# Fitting a helical minibinder to a YtkA-like protein

The target, a YtkA-like protein from Rhodococcus (possibly one domain of it): MTYYLGQAPAEELLIKVVDERRQPRDLRPYEFTVDVVFAAPDGTLTEGGTGYIANVYEGHIAYEFGPVSPFTMVGDYKVQAKLRRHGSTNYDLTDLAVIEVKRGLI

The starting binder, of 72 residues: SEDDRKLEKSVKRLMRNLEADADDPERARMYLNNIRELTTFLKLRAEGASKDEAHAVVDELVREQEAEDAAQ

Predicted structure:
């Protein structure tokens, strides 16, 4: 997925989660407590938007960007979801997805 | 609350998924069950229940539904 420096995308980012057998992960246990985190190329963490479950059956998490762009530098960003059952301190992390941020015309 | 807004978005997505997969009875049932759970949670929150209280009610509904499904 490619974005541009300073962009606050209007379209949501889709994150697909699979289990150890490469099948869609059942997200029902986590549907009240999912969070999404971005890491900039320098390792700085940002959380500015809103992550939510888009389809528990297909393992889909959607991320709605906020009005302030998370893309503050050119390079590869990493995105990861945190899956936690309500009332628990234990959580799982999804695999990292890589997002490329380029310098655009504006 | 922001968490409640997340669940409202989830409900909208589930409704679109239900419309797209209406020909698959198993998926339709799963989407309807999830919509019921989320809308029940949101209703309780709107009536003043805490997140923990609303979650406990939804957990009981899930257990009742699972027991009913297993008996069929």
């Amino acid at each position: 997925m490619t974005y541009y420096l300073g962009q606050a995308p209007a379209e949501e980012l889709l994150i697909k989660v699979v289990d150890e057998r490469r099948q869609p992960r059942d997200l029902r246990p986590y549907e009240f407590t999912v969070d999404v985190v971005f890491a900039a190329p320098d390792g700085t963490l940002t959380e500015g938007g809103t992550g939510y479950i888009a389809n528990v059956y297909e393992g889909h998490i959607a991320y709605e960007f906020g009005p302030v762009s998370p893309f503050t530098m050119v390079g590869d960003y990493k995105v990861q979801a945190k899956l936690r059952r309500h009332g628990s301190t234990n959580y799982d992390l999804t695999d990292l997805a890589v997002i490329e941020v380029k310098r655009g015309l504006i | 609350s922001e968490d409640d807004r997340k669940l409202e978005k989830s409900v909208k997505r589930l409704m679109r998924n239900l419309e797209a997969d209406a020909d698959d009875p198993e998926r339709a049932r799963m989407y309807l069950n999830n919509i019921r759970e989320l809308t029940t949670f949101l209703k309780l929150r709107a009536e003043g229940a805490s997140k923990d209280e609303a979650h406990a009610v939804v957990d009981e509904l899930v257990r009742e539904q699972e027991a009913e499904d297993a008996a069929q």

## The site

Binder helix 1 lay along the target strands carrying V34, D35 and T50 to A54. Helix 2 faced the target loops around E31 and Y57, and helix 3 reached target H86. All structures and binding outcomes described here were computed rather than measured. Each mutant was made from the working design, the best so far, and compared with it.

## Helix 2 and the middle of helix 1

Against the target, the N34R+L38A mutant was predicted to perform far better than the starting binder. In helix 2, N34 had touched only target V56. The longer, charged R34 kept that contact, formed a salt bridge with target D26 and lay against P29 and R28, despite the latter's like charge. A38 gave up the leucine's contacts with target E31 and F32, while binder L7 and L14 found target Y30 and V56. The added reach and the reduced bulk may both have helped seat the binder. This became the working design.

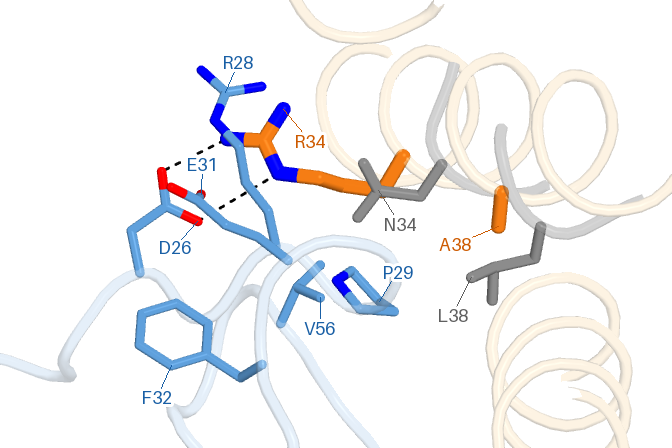
N34R+L38A near target D26, R28, P29, E31, F32 and V56, with old side chains gray, new ones orange and target residues blue. Only one of the repeated predictions is pictured each time, with dashes for its possible hydrogen bonds; a bond that most other predictions lack is treated as absent in the text.

For binding to the target, R13V+D59I was computed to be strongly detrimental. In helix 1, valine still touched target Y52 and A54 but could not make the arginine's salt bridge to E12 or hydrogen bond to Y52. In helix 3, isoleucine only grazed target Y30, to which D59 had hydrogen-bonded. Either loss of polar pairing could have been responsible.

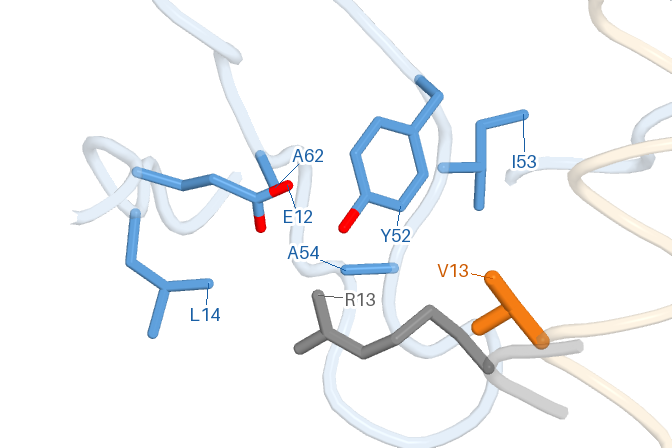
R13V beside target E12, Y52 and A54.

According to the model, R5Y+E37Q likely diminished binding. Y5, in helix 1, rested on target T50, which the arginine had hardly reached. Q37, in helix 2, stayed against target Y30 but lacked the charge for the glutamate's salt bridge to R28. Binder H55 also lost its hydrogen bonds to the target, and the new aromatic contact apparently did not compensate.

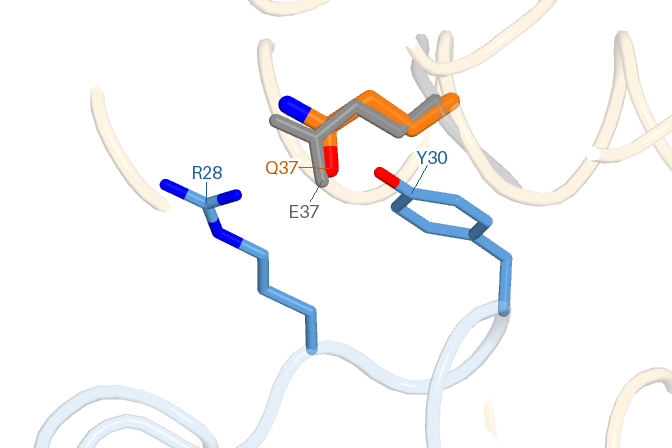
E37Q beside target R28 and Y30.

With R13L+M30F, predicted binding worsened sharply. Like valine, L13 kept the contacts with target Y52 and A54 but neither polar bond. F30, in helix 2, retained target V56 and Y57 but lost the methionine's contact with D26. Two poor results with aliphatic residues at position 13 suggested that its charged tip mattered, although neither mutation was tested alone.

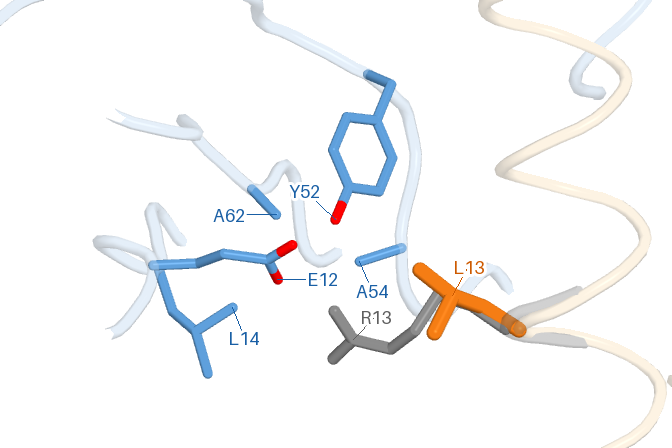
R13L beside target E12, Y52 and A54.

## The charged margins

In the calculations, K6Q+R27G appeared to compromise binding severely. In helix 1, Q6 hydrogen-bonded to the backbone of target V34, as lysine had, and also to that of G51, but it lost the salt bridge to D35. In helix 2, glycine abandoned the arginine's contact with target Y57 and salt bridge to E58. Glycine also tends to destabilize helices, a possible further cost.

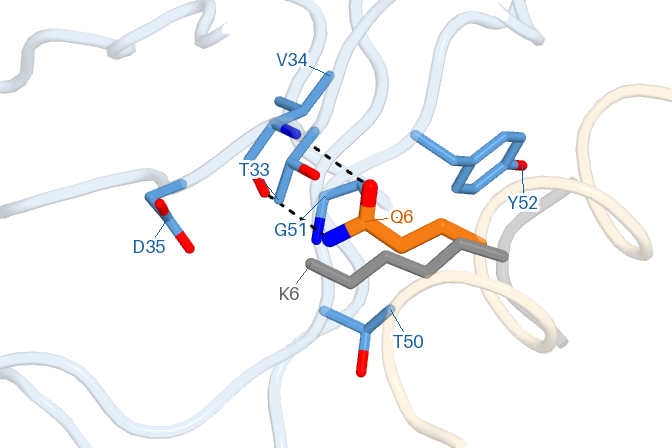
K6Q among target V34, D35, T50 and G51.

The L14S+F41K mutant was predicted to perform far worse than the working design. L14, in helix 1, had leaned on target V56, whereas the small serine only brushed A54. In helix 2, K41 exchanged the phenylalanine's contact with target Y30 for a salt bridge to E31. The binder settled into a different position, with its L7 leaving target P29 and Y30. A new ion pair seemed a poor substitute for the hydrophobic contacts.

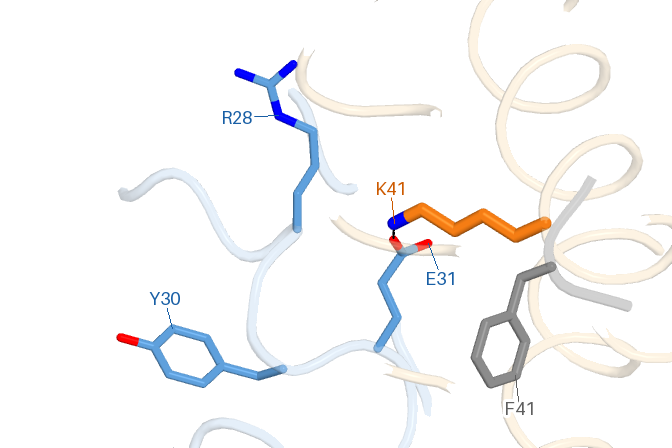
F41K near target R28, Y30 and E31.

R27F+E37V was modelled as strongly detrimental to binding. These helix 2 mutations removed the salt bridges to target E58 and R28, and the hydrophobic replacements offered little: F27 made no lasting contact, even with Y57, and V37 only skimmed F32. The binder again moved, drawing its L7 from target P29 and Y30 toward E31 and F32.

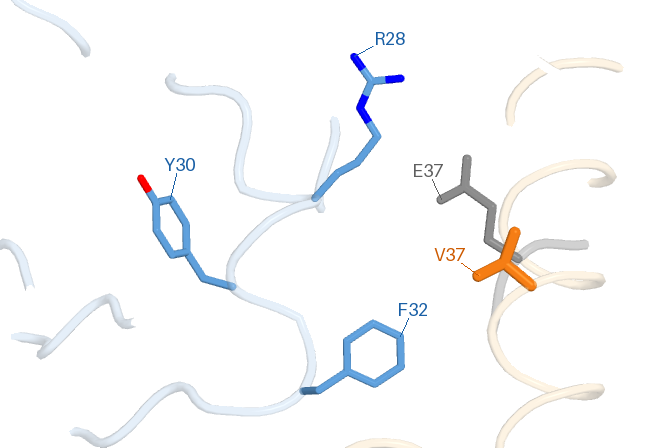
E37V near target R28, Y30 and F32.

## Helix 3 and the target's H86 loop

By the model's estimate, R27L+H55K likely weakened binding. L27 preserved the contact with target Y57 but, like glycine and phenylalanine, could not pair with E58. In helix 3, K55 lay against target Y30, E31 and H86 without the histidine's hydrogen bonds to H86 and the Y30 backbone. The recurring loss of the E58 salt bridge was one plausible cause.

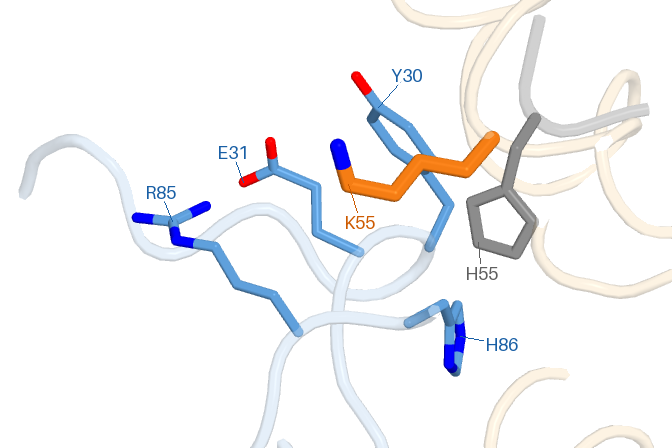
H55K among target Y30, E31, R85 and H86.

For S10I+H55S, the computed verdict was much worse binding. In helix 1, the S10 hydroxyl had hydrogen-bonded to the backbone of target I53. Isoleucine touched target P29 and Y52 but had no such group to offer. S55 scarcely reached target Y30 and left H86 altogether, suggesting that serine was too small to fill the histidine's place.

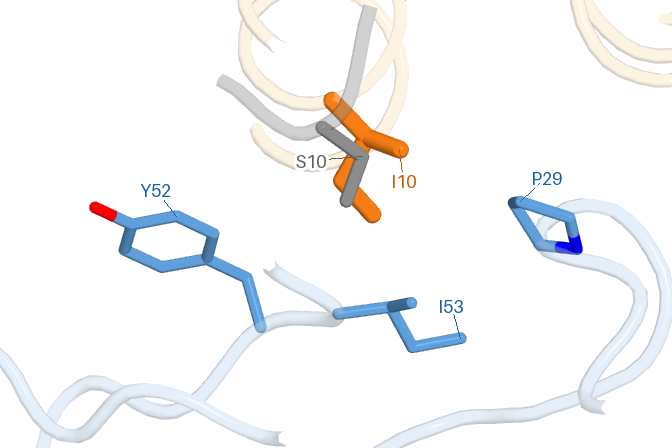
S10I beside target P29, Y52 and I53.

## Helix 1 along the strands

In the simulations, K6L+L14Y appeared to compromise binding badly. The model could not place this mutant reliably, so no new contacts could be read. On chemical grounds, leucine could not reproduce the lysine's bonds to target D35 and the V34 backbone, and tyrosine may have been awkward in the leucine's place beside target V56.

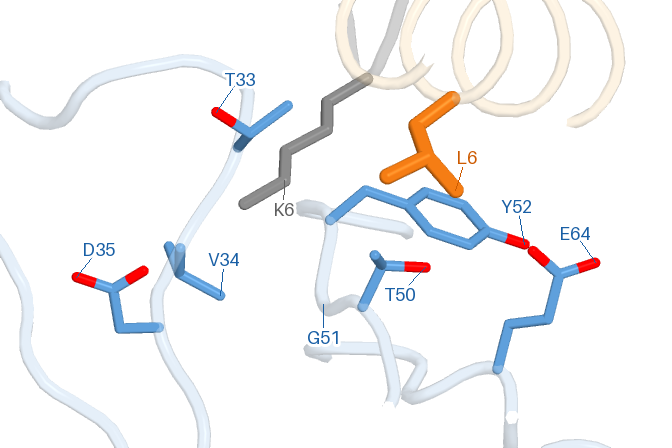
K6L with target V34, D35 and T50.

The N17E+V58I mutant was expected to bind far less well than the working design. N17, in helix 1, had hydrogen-bonded to the backbone of target A54, whereas E17 merely touched N55. Unlike an amide, a charged carboxylate cannot donate a hydrogen bond, which may explain the loss. I58, in helix 3, met target Y30 as valine had. Binder E26 and Y31 also lost hydrogen bonds to target Y57 and N55.

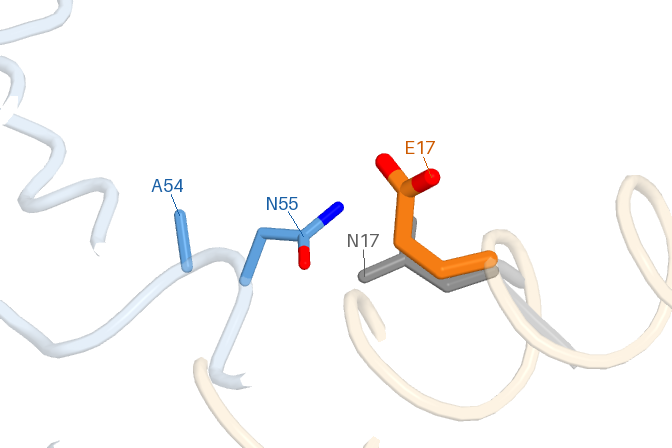
N17E beside target A54 and N55.

## The target's Y30, Y57 and H86 loops

For binding to the target, M30L+K51S was predicted to be beneficial. L30 kept target V56 and Y57 and lost D26, just as F30 had, so that loss alone was unlikely to explain the earlier result. In helix 3, the long K51 had made only glancing contact with target H86, whereas the short S51 sat against it and formed a hydrogen bond. Binder D52 lost its own bond to H86, but binder D3 gained contact with it and a salt bridge to target R84. A closer fit at this loop may have accounted for the gain. The mutant became the working design.

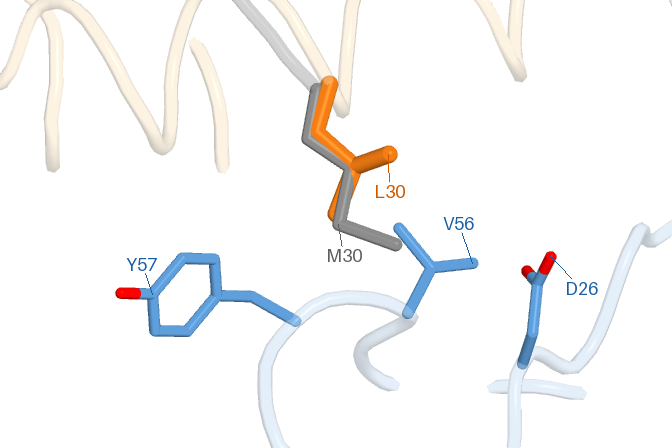
M30L beside target D26, V56 and Y57.

According to the model, Y31H+F41M+H55I likely enhanced binding. In helix 2, H31 gave up the tyrosine's hydrogen bond to target N55 and only brushed V56 and Y57, while M41 kept the phenylalanine's contacts with target Y30 and H86. I55 retained target Y30, E31 and R85 but lost a hydrogen bond to the H86 backbone. The contacts did not explain the improvement. They did suggest that position 55 could do without hydrogen bonds, given a suitable nonpolar side chain. All three mutations were carried forward.

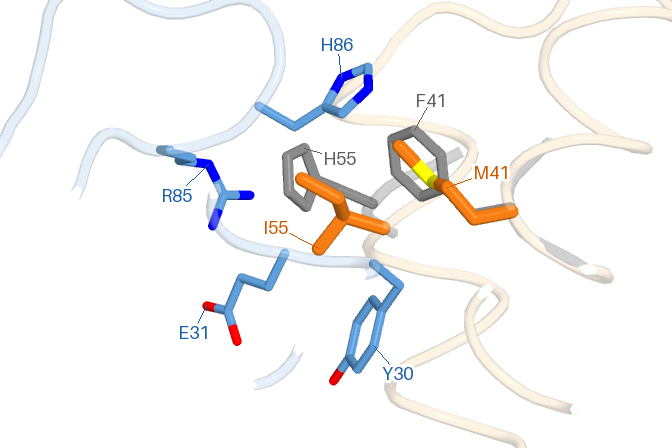
H55I and F41M among target Y30, E31, R85 and H86.

## The length of helix 1

With K9R+N17E, predicted binding worsened greatly. K9 had lain across target T50 and Y52 and formed a salt bridge with E64. R9 made no stable contact despite having the same charge, and E17 again lost the bond to the target A54 backbone. The binder was displaced, so the arginine's lost contacts could have been either cause or consequence.

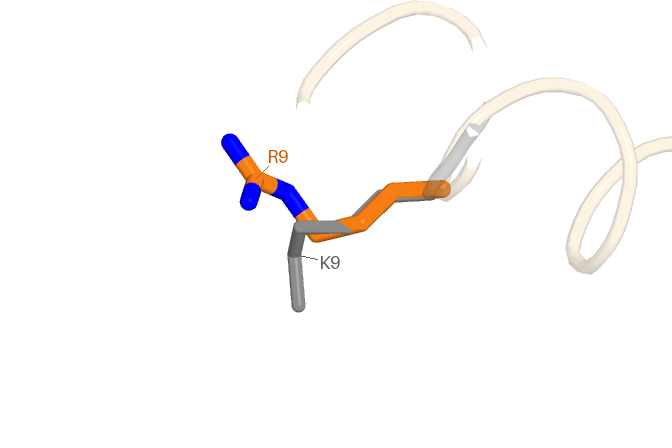
K9R, with the old binder laid onto the new pose and no target residue near enough to draw.

In the calculations, L14F+D59W appeared to compromise binding. F14 extended the leucine's contact with target V56 to P29, I53 and A54. W59 rested against target Y30, shedding both the aspartate's hydrogen bond to it and a like-charge approach to E31. Meanwhile, binder R34 lost its salt bridge to target D26, and binder L7 and L30 lost contacts. The larger rings may have gained surface at their neighbours' expense.

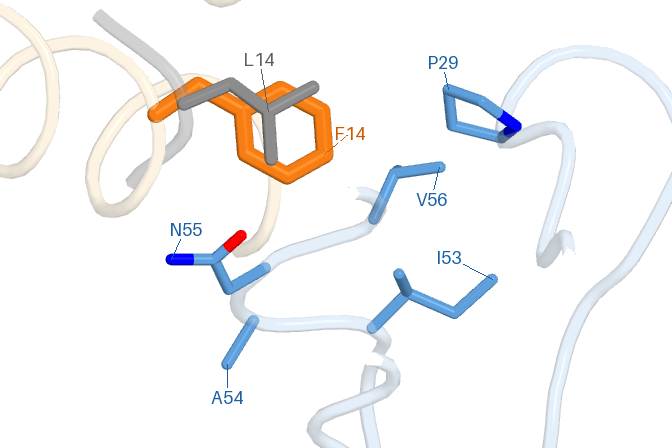
L14F among target P29, I53, A54 and V56.

The S10L+R13L+A38V mutant was predicted to perform far worse than the working design. No trustworthy binding arrangement emerged. The leucines removed the groups that had bonded to target I53, E12 and Y52, consistent with the earlier results at both positions. Valine added bulk where A38 had just grazed target P29 and Y30, but its share could not be separated.

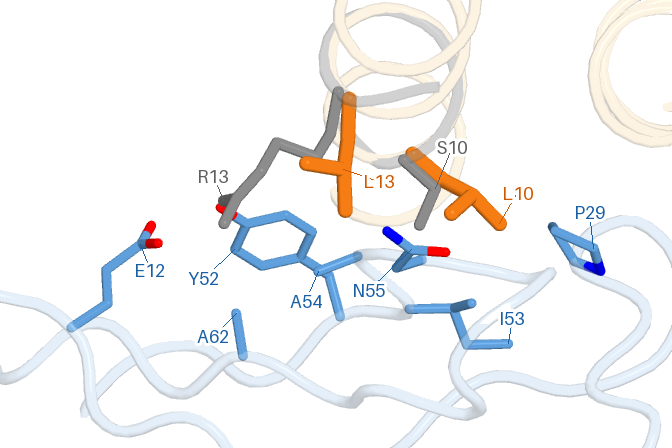
R13L and S10L, laid onto the earlier design's pose, near target E12, P29, Y52, I53 and A54.

D3Y+K9T was computed to be detrimental to binding. Y3 touched target Y30 and H86 and hydrogen-bonded to the Y30 backbone, but forfeited the aspartate's salt bridge to R84 and hydrogen bond to the G87 backbone. The short T9 kept target Y52 while losing T50 and the salt bridge to E64. Binder R27 also parted from target E58. These losses probably outweighed the new contacts, including a restored salt bridge between binder E37 and target R28.

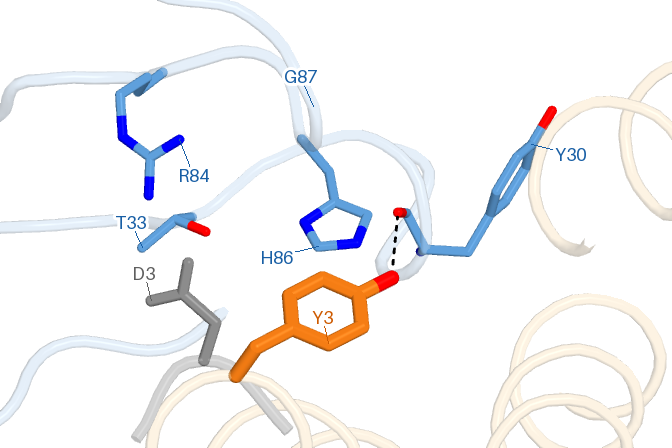
D3Y among target Y30, R84, H86 and G87.

## The resulting design

The best design combined M30L, Y31H, N34R, L38A, F41M, K51S and H55I. It was predicted to bind far better than the starting binder, with a confidently modelled interface.

Its sequence: SEDDRKLEKSVKRLMRNLEADADDPERARLHLNRIREATTMLKLRAEGASSDEAIAVVDELVREQEAEDAAQ

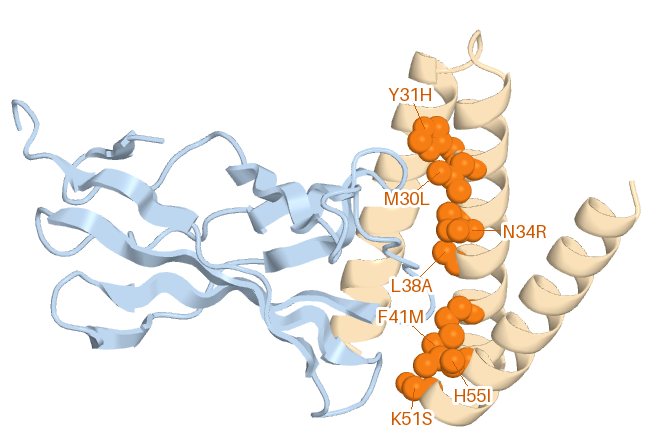
The final complex, with the target pale blue, the binder pale orange and side chains that differ from the start as orange spheres.

## What the target wants

Because mutations always came in groups, preferences at single positions remain inferences. Along the target's strands, the predictions favored keeping helix 1 largely polar. Binder K6, K9 and R13 paired with target D35, E64 and E12, while S10 and N17 hydrogen-bonded to the backbone of target I53 and A54. At the margins, they favored binder D3 for target R84, R27 for target E58, and a long, basic R34 reaching target D26.

Against the loops, the predictions favored medium-sized hydrophobic side chains: binder L14 and L30 at target V56 and Y57, and L7, M41, I55 and V58 around target Y30, with D59 supplying a hydrogen bond. Small residues suited binder positions 38 and 51, where alanine left room and serine bonded to target H86.

The predictions argued against replacing the charged and backbone-binding residues with hydrophobic ones, placing glutamate at binder position 17, or putting serine or an aromatic ring at position 14. Extra contacts were seldom a predicted advantage when an established polar interaction was given up for them.